Side-chain swaps in a minibinder against a predicted AAA-ATPase

A site that mixes oily side chains, charged ones and strand backbone poses a difficult chemical problem: a binder has to cover the nonpolar surface without leaving polar groups buried and unpaired. The target here, a predicted AAA-ATPase from Candidatus Kentron sp. TUN, offered such a site. Structures and outcomes alike came from computation, and none was measured by experiment.

The target sequence, possibly a single domain of the protein: MNTIPNQKSKLLAGKPPIGLSDFPRLIREGYAYVDKSLLIQSMLDSPTQVLLLPRTRRFGKTLNLSMLRAFFEHDKPENTEIFRGLAIERAGEEYMAHRGRYPVVFLTLKDVKTLNWDDCLGHLQETIAIEYLRHRDALTGEILMGRERTLFDGICDGTVTSQSAYENSLKNLLTWLERAHGEKGLFRF

The starting binder, 64 residues long: MELEEILKDPEIFVQLKKNGKWRYILINKDGDFMVMGEYDNPFEAVKDFAEKYRKYLEELEKRR

Folding the sequences together gives this model.
């Protein structure tokens, strides 16, 4: 005799996720979760709006950032099912079509929490280099040759010092990933 | 929500929008957020945040 299937998040049932900031883990391990996934819809719909979260905003900022990353970031197949049954899934396929479709750079306070531009610039460049390194295996010699290969490798290795190169670096990366994966894969503007 | 309130404990992420422009989003520990932008590149977005945060800290100092 087996139990009735457990609902995702159990509609606030279960242990409170005190201090837990890893959204995929929170969902997979069945912690209680007040469904804030419509934050994703709000960010996709509202270019300049300050949004006040529902009365459940006591979940920390790190959990929300973890959810946003888990939703948008590509190459995370382990995140495929964690949004099933959440409000964002019911909001429509036009929102779910964005799941996992972006190379995403997240600049948390820990990464760019500096008081001057030179430090902020350095942290941003380092974060870009880390993101470049994540894609090195996909961006083979067939995909990038000549100047493009030199630029990619230089950003990976930290030998590029030109600010203008870094200003274009994420757009370049998205273009190269689309080339490597074909069609309308990871990037839609 | 006021910009000053969200700057008390901000996190930032930078997003490339569908129109090819950049924006940044401030999120506080309570999950409130504010969308900032648009910018031509991600560095201008981060620069704007750094300037706003520095100004916020200066205003706090004046209020001691």
């Amino acid at each position: 005799m087996n139990t009735i299937p457990n609902q995702k998040s159990k509609l606030l049932a279960g242990k409170p996720p005190i201090g837990l900031s890893d959204f995929p883990r929170l969902i997979r391990e069945g912690y209680a979760y007040v469904d804030k996934s419509l934050l994703i819809q709000s960010m996709l719909d509202s270019p300049t709006q300050v949004l006040l979260l529902p009365r459940t905003r006591r979940f920390g900022k790190t959990l929300n950032l973890s959810m946003l990353r888990a939703f948008f970031e590509h190459d995370k197949p382990e995140n495929t099912e964690i949004f099933r049954g959440l409000a964002i899934e019911r909001a429509g396929e036009e929102y779910m079509a964005h799941r996992g479709r972006y190379p995403v750079v997240f600049l948390t306070l820990k990464d760019v929490k500096t008081l001057n531009w030179d430090d902020c610039l350095g942290h941003l460049q380092e974060t870009i280099a880390i993101e470049y390194l994540r894609h090195r295996d996909a961006l083979t010699g067939e995909i990038l040759m000549g100047r493009e290969r030199t630029l990619f490798d230089g950003i990976c290795d930290g030998t590029v010092t030109s600010q203008s190169a870094y200003e274009n670096s994420l757009k370049n990366l998205l273009t190269w990933l689309e080339r490597a994966h074909g069609e309308k894969g990871l990037f839609r503007f | 929500m006021e910009l000053e309130e969200i700057l008390k404990d901000p996190e930032i992420f930078v997003q490339l929008k569908k129109n090819g422009k950049w924006r940044y989003i401030l999120i506080n520990k309570d999950g409130d957020f504010m969308v900032m932008g648009e910018y031509d590149n991600p560095f201008e977005a981060v620069k704007d945040f750094a300037e706003k945060y520095r100004k916020y800290l200066e205003e706090l100092e004046k209020r001691r």

Each mutant was compared with the parent sequence, meaning the best design up to that point. Swaps always refer to the binder.

The first mutant was K29W+P42R. The binder's loop residue K29 had rested against target K61, and P42, in the second helix, had only grazed target L124 and E167. Following these swaps, the binder was predicted to bind less tightly, and the parent stayed. No reliable pose emerged, so contacts could not show which of the enlarged side chains was responsible.

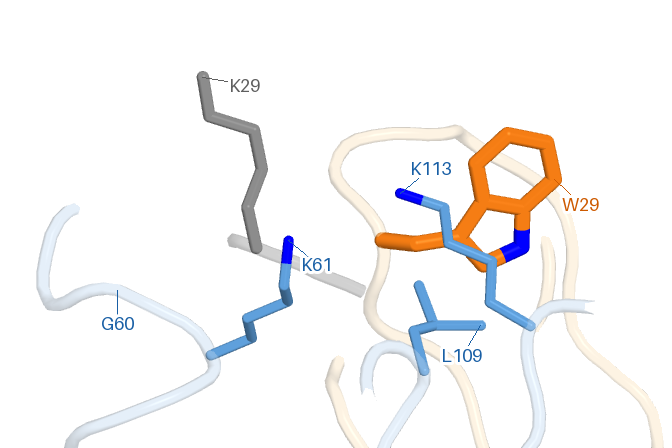
K29W laid onto the parent's pose near target K61 and L109, with the old side chain gray, the new one orange and target residues blue. Only one of the repeated predictions is pictured each time, with dashes for its possible hydrogen bonds; the discussion ignores those that don't recur across predictions.

P10I+L16K altered the first strand, where P10 had made no lasting contact and L16 had leaned on target K171. This variant was modelled as associating more readily, and it became the parent sequence. The pose shifted: I10 packed against target L109 and hydrogen-bonded to its backbone, K16 formed a salt bridge with target E178, and the first helix reached target K113, N116 and W117. Proline lacks the amide hydrogen used in strand pairing, so its removal plausibly helped, though the new charge pair may also have contributed.

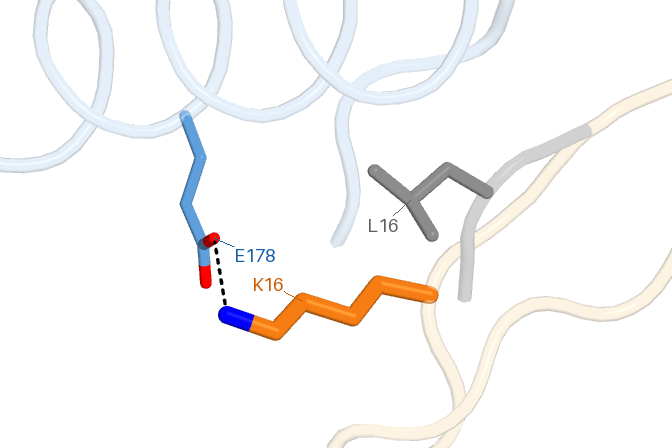
L16K beside target E178, with the old binder laid onto the new pose.

In E4Q+F33L, the first helix's E4 had touched target V112 and K113, and the third strand's F33 had covered target M1, V50 and L52. The computed performance was worse than the parent's, and both swaps were dropped. Q4 kept target V112, reached L115 and bonded to the backbone of T114, while L33 touched target M43 instead of its former partners. Losing either the aromatic cover or an acid near a lysine could have been costly.

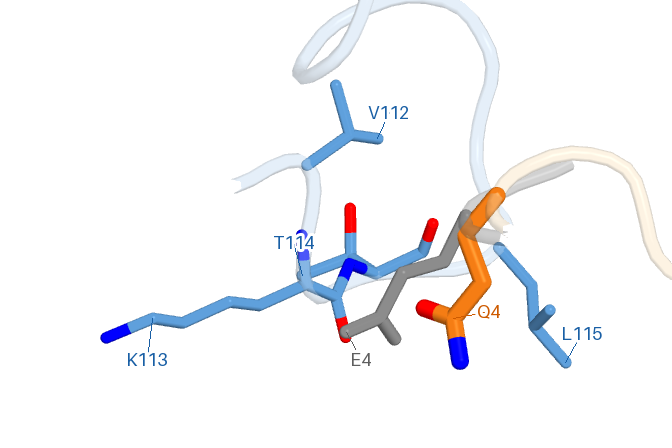
E4Q among target V112, K113, T114 and L115.

F43M+K47R changed the second helix, where F43 had nestled among target L121, L124, Q125, Y166 and E167, and K47 had lain on target W117. Predicted binding was about as tight as before, so the parent remained. The new methionine settled against target W117, C120 and L121, and R47 stayed on W117. Both swaps preserved the general character of the side chain, which may explain the tolerance.

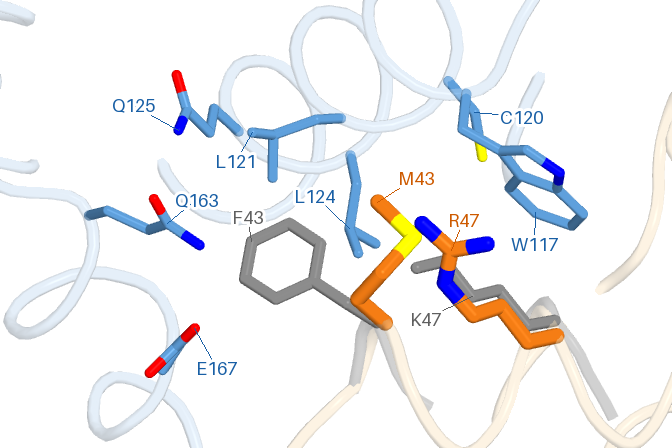
F43M+K47R with target W117, C120, L121 and L124.

Next came Q15M+P42R. In the first strand, Q15 had barely reached target M43, F72 and L174, while P42 by now sat against target E167 and L170. The variant was expected to associate far less readily and was discarded. It had no dependable pose. Both mutants containing P42R had lost their pose, suggesting that a long, charged residue fitted poorly there, although that swap was never tested alone.

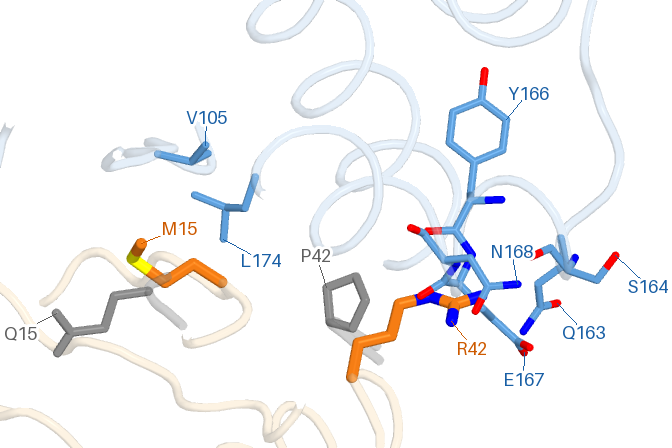
Q15M+P42R laid onto the parent's pose near target V105, E167 and L174.

Q15I by itself replaced the same loosely engaged glutamine. Against the target, this form performed on a par with the parent in the predictions and was not kept. I15 packed against target F72, a natural partner for an oily side chain, but that contact apparently added little in this background.

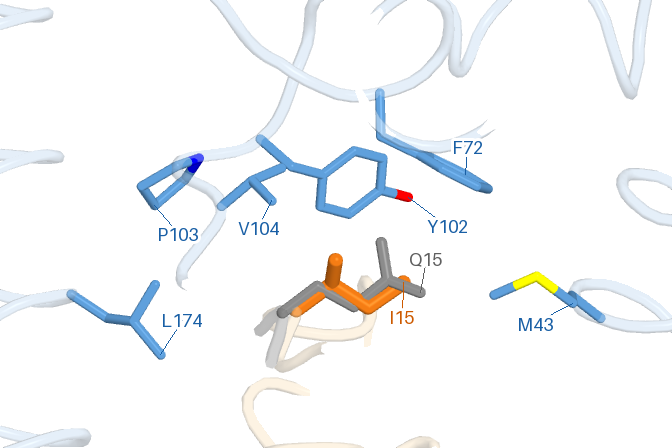
Q15I near target M43, F72 and Y102.

F43Q+K47W returned to the phenylalanine lodged by target L121 and L124 and the lysine lying on target W117. Following these swaps, the binder was predicted to bind far less tightly, and the parent stood. The model found no convincing pose. A polar amide among leucines was a plausible cause, but the bulky tryptophan might equally have disrupted the fit.

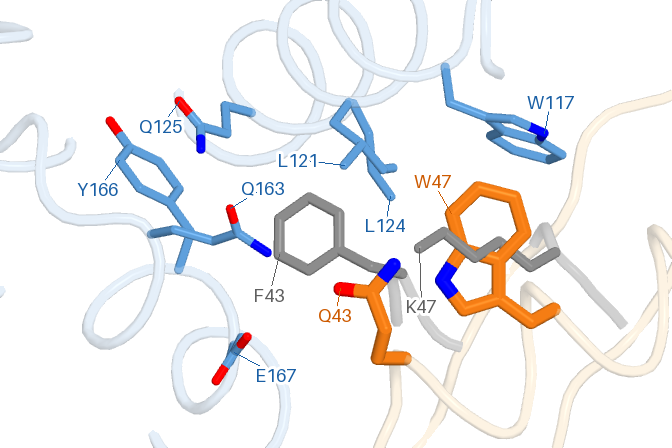
F43Q+K47W laid onto the parent's pose near target W117, L121 and L124.

M34V shortened a third-strand residue that had touched target L39, L51 and L53 and paired with the backbone of L51. The variant was computed to associate about as readily as the parent, which was retained. V34 no longer reached target L39 but preserved the other contacts. Valine suits strands, and the backbone pairing probably mattered more than side-chain length.

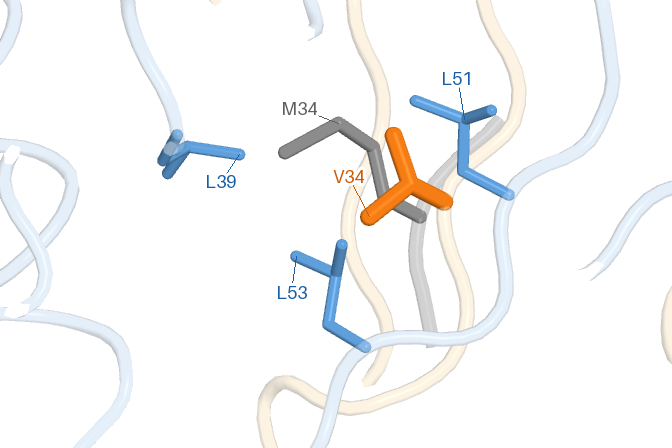
M34V with target L39, L51 and L53.

In D9A+N41R, the first strand's D9 had used its backbone to bond with target K61 and L109, and the loop residue N41 had touched target E167. This form performed worse in the model and was set aside. R41 gained a salt bridge to target E167 and a hydrogen bond to N168, but the pose shifted and A9 merely brushed target F59. The lost backbone bonds and packing elsewhere may have outweighed an attractive new charge pair.

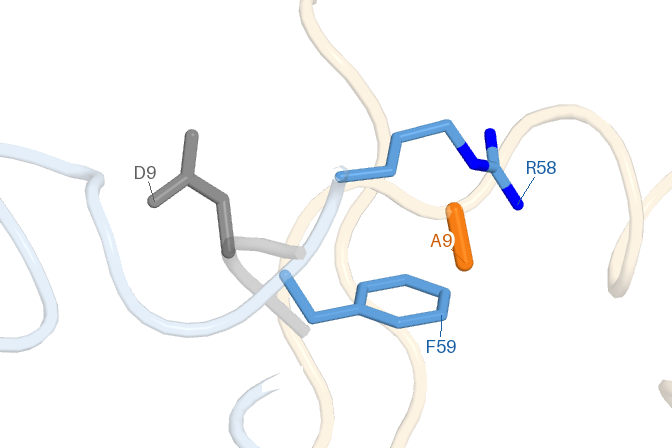
D9A near target R58 and F59, with the old binder laid onto the new pose.

E11P replaced a first-strand glutamate that had packed against target T62, L65 and T108 and hydrogen-bonded to T108. Predicted binding became far weaker, and the swap was rejected. No trustworthy pose remained. Proline restricts the backbone and cannot donate a hydrogen bond, so it probably distorted the strand lying along the target.

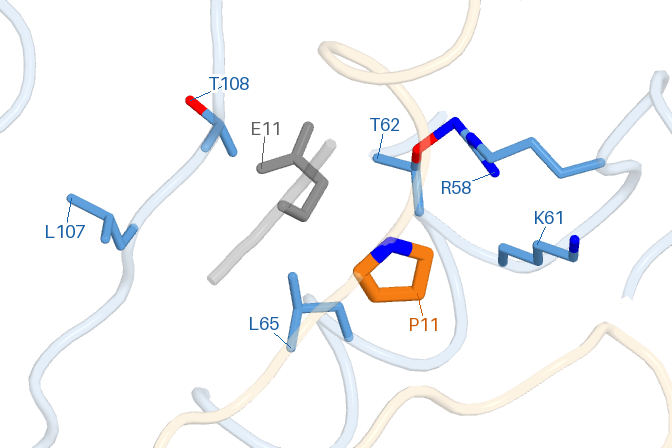
E11P with target T62, L65 and T108.

E11Q exchanged that same glutamate, with its contacts to target T62, L65 and T108, for its neutral amide. This variant was predicted to associate more readily and became the parent sequence. Q11 packed against target L65, F106 and T108, although the hydrogen bond to T108 and the binder's K16 salt bridge disappeared. The contacts did not clearly explain the gain, but a neutral group may have been cheaper to bury beside leucine and phenylalanine.

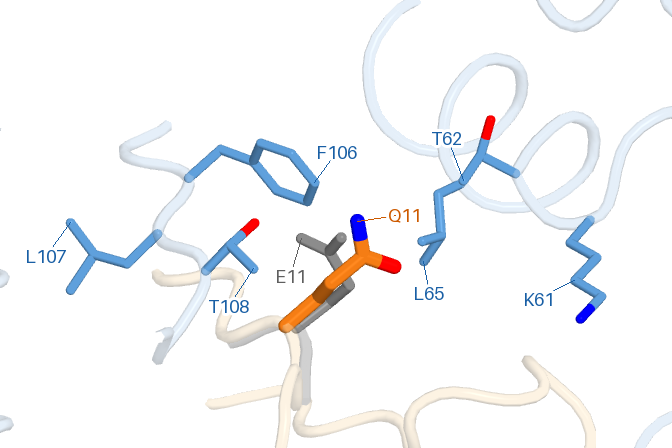
E11Q with target L65, F106 and T108.

F13A+W22Y reduced two aromatic residues. F13, in the first strand, had contacted target L68, R69, V104 and F106, and W22, in the second, had contacted target K171 and L174. The form outperformed the parent computationally, and both swaps were carried forward. A13 touched only target F106, while Y22 kept the tryptophan's partners. Less bulk may have let the strands seat more comfortably, but neither swap could be credited separately.

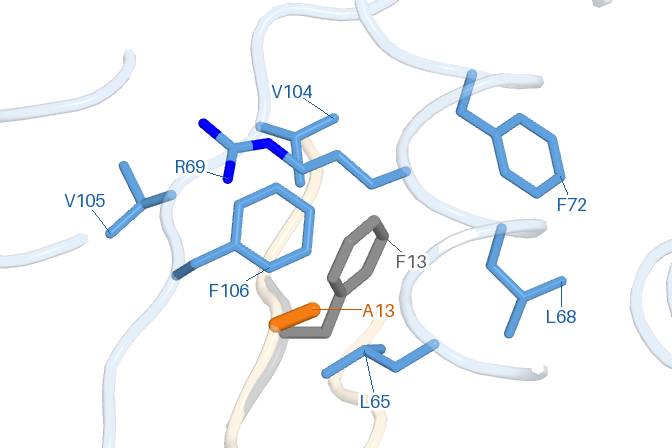
F13A near target L68, R69, V104 and F106.

In D9E+Y22R, D9 had paired with the backbone of target L109, and Y22 had rested on target K171 and L174. The binder was expected to bind about as tightly as the parent, which stayed. E9 preserved the backbone bond, and R22 kept the packing while bringing a positive charge close to target K171. The arginine's hydrocarbon stem perhaps substituted adequately for the ring.

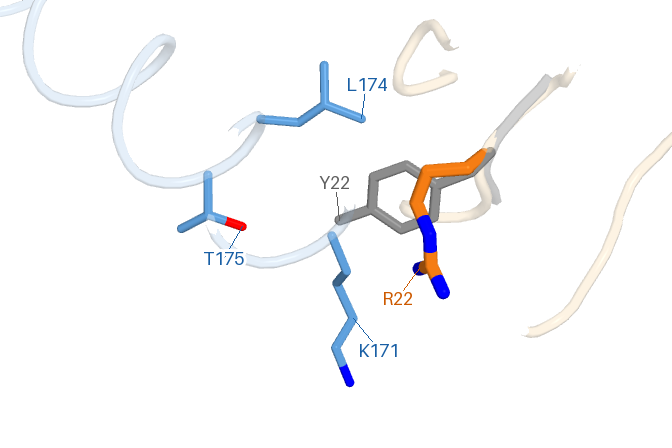
Y22R beside target K171, L174 and T175.

Q11N+K52R altered Q11, then touching target L65, and the second helix's K52, which lay on target V50. The variant associated less readily in the predictions and was dropped. Both contacts survived, and hydrogen bonds appeared from N11 to target T108 and from R52 to target Q49. The contacts thus left the decline unexplained, a reminder that added hydrogen bonds need not repay the cost of shedding water.

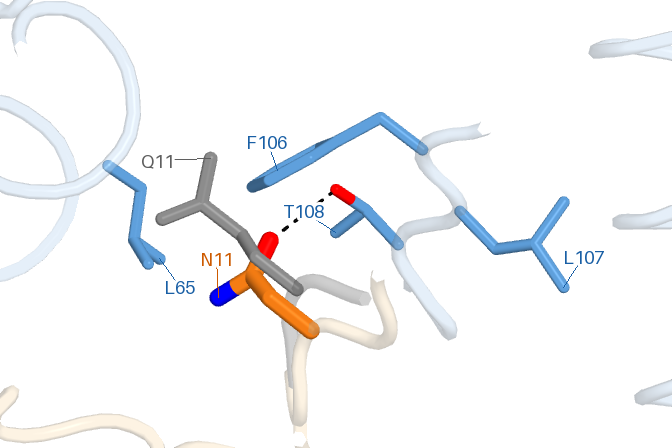
Q11N with target L65, F106 and T108.

Q15I+Y22V combined swaps at Q15, still only skimming the target around F72 and Y102, and Y22, on target K171 and L174. This form was predicted to perform better and became the parent sequence. I15 packed against target M43, F72 and Y102, V22 retained target K171, and the binder's K16 reached target L174 and T175. Since Q15I had been neutral in an earlier parent, the gain might have come from the valine or from isoleucine fitting better once its neighbours were smaller.

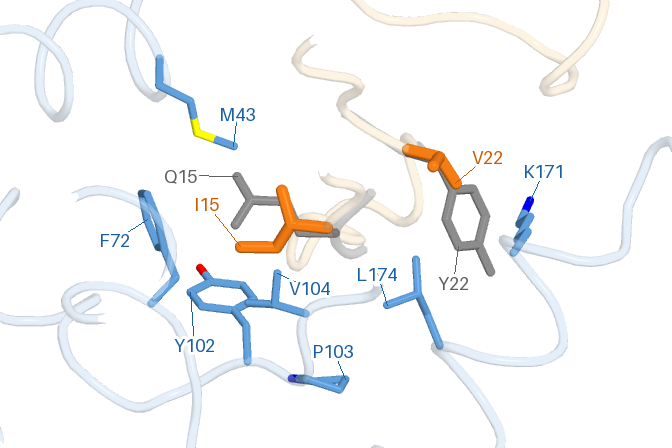
Q15I+Y22V with target M43, F72, Y102 and K171.

F43A removed the ring that had contacted target L121, L124, Q125, Q163, Y166 and E167. Following this swap, the binder was predicted to bind less tightly, and the parent was kept. A43 scarcely reached target L121 and L124. This single swap supported the inference that the pocket needed filling, consistent with the earlier tolerance of methionine.

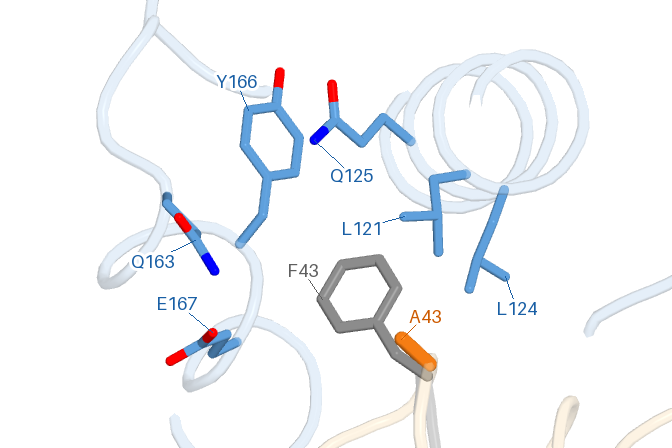
F43A with target L121, L124 and Y166.

The best design overall was therefore the Q15I+Y22V mutant, carrying P10I+E11Q+F13A+Q15I+L16K+W22V relative to the start. It had a confidently modelled interface and was predicted to bind far better than the starting binder.

Its sequence: MELEEILKDIQIAVIKKKNGKVRYILINKDGDFMVMGEYDNPFEAVKDFAEKYRKYLEELEKRR

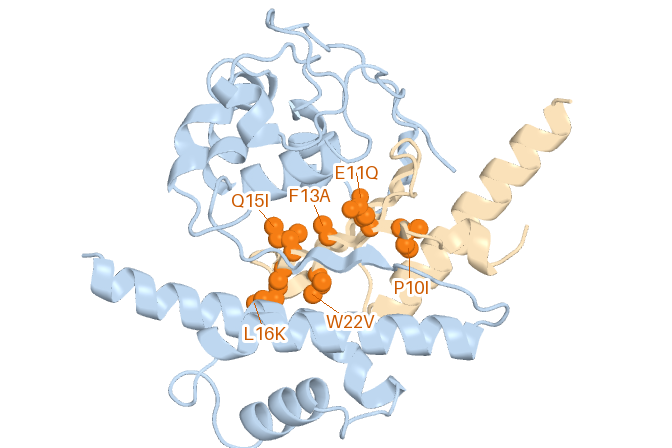
The final complex, with the target pale blue, the binder pale orange and side chains differing from the start as orange spheres.

The predictions favored a binder that paired backbone with the target on two fronts: positions 9, 10, 12 and 14 along target L109, L107 and V105, and positions 32, 34 and 36 along target L53, L51 and Q49. In the first strand they favored isoleucine at 10, neutral glutamine at 11, an oily residue at 15 facing target F72, and lysine at 16 near target E178. Small residues at 13 and 22 belonged to the best combination, though these choices, like most in that strand, were adopted in pairs. Position 43 wanted a large nonpolar side chain against target L121 and L124, while 34 accepted methionine or valine. The predictions argued against proline in the pairing strand and alanine at 43. More tentatively, they disfavored glutamine at 43, arginine at 42, leucine at 33, and new polar contacts gained at the expense of backbone pairing.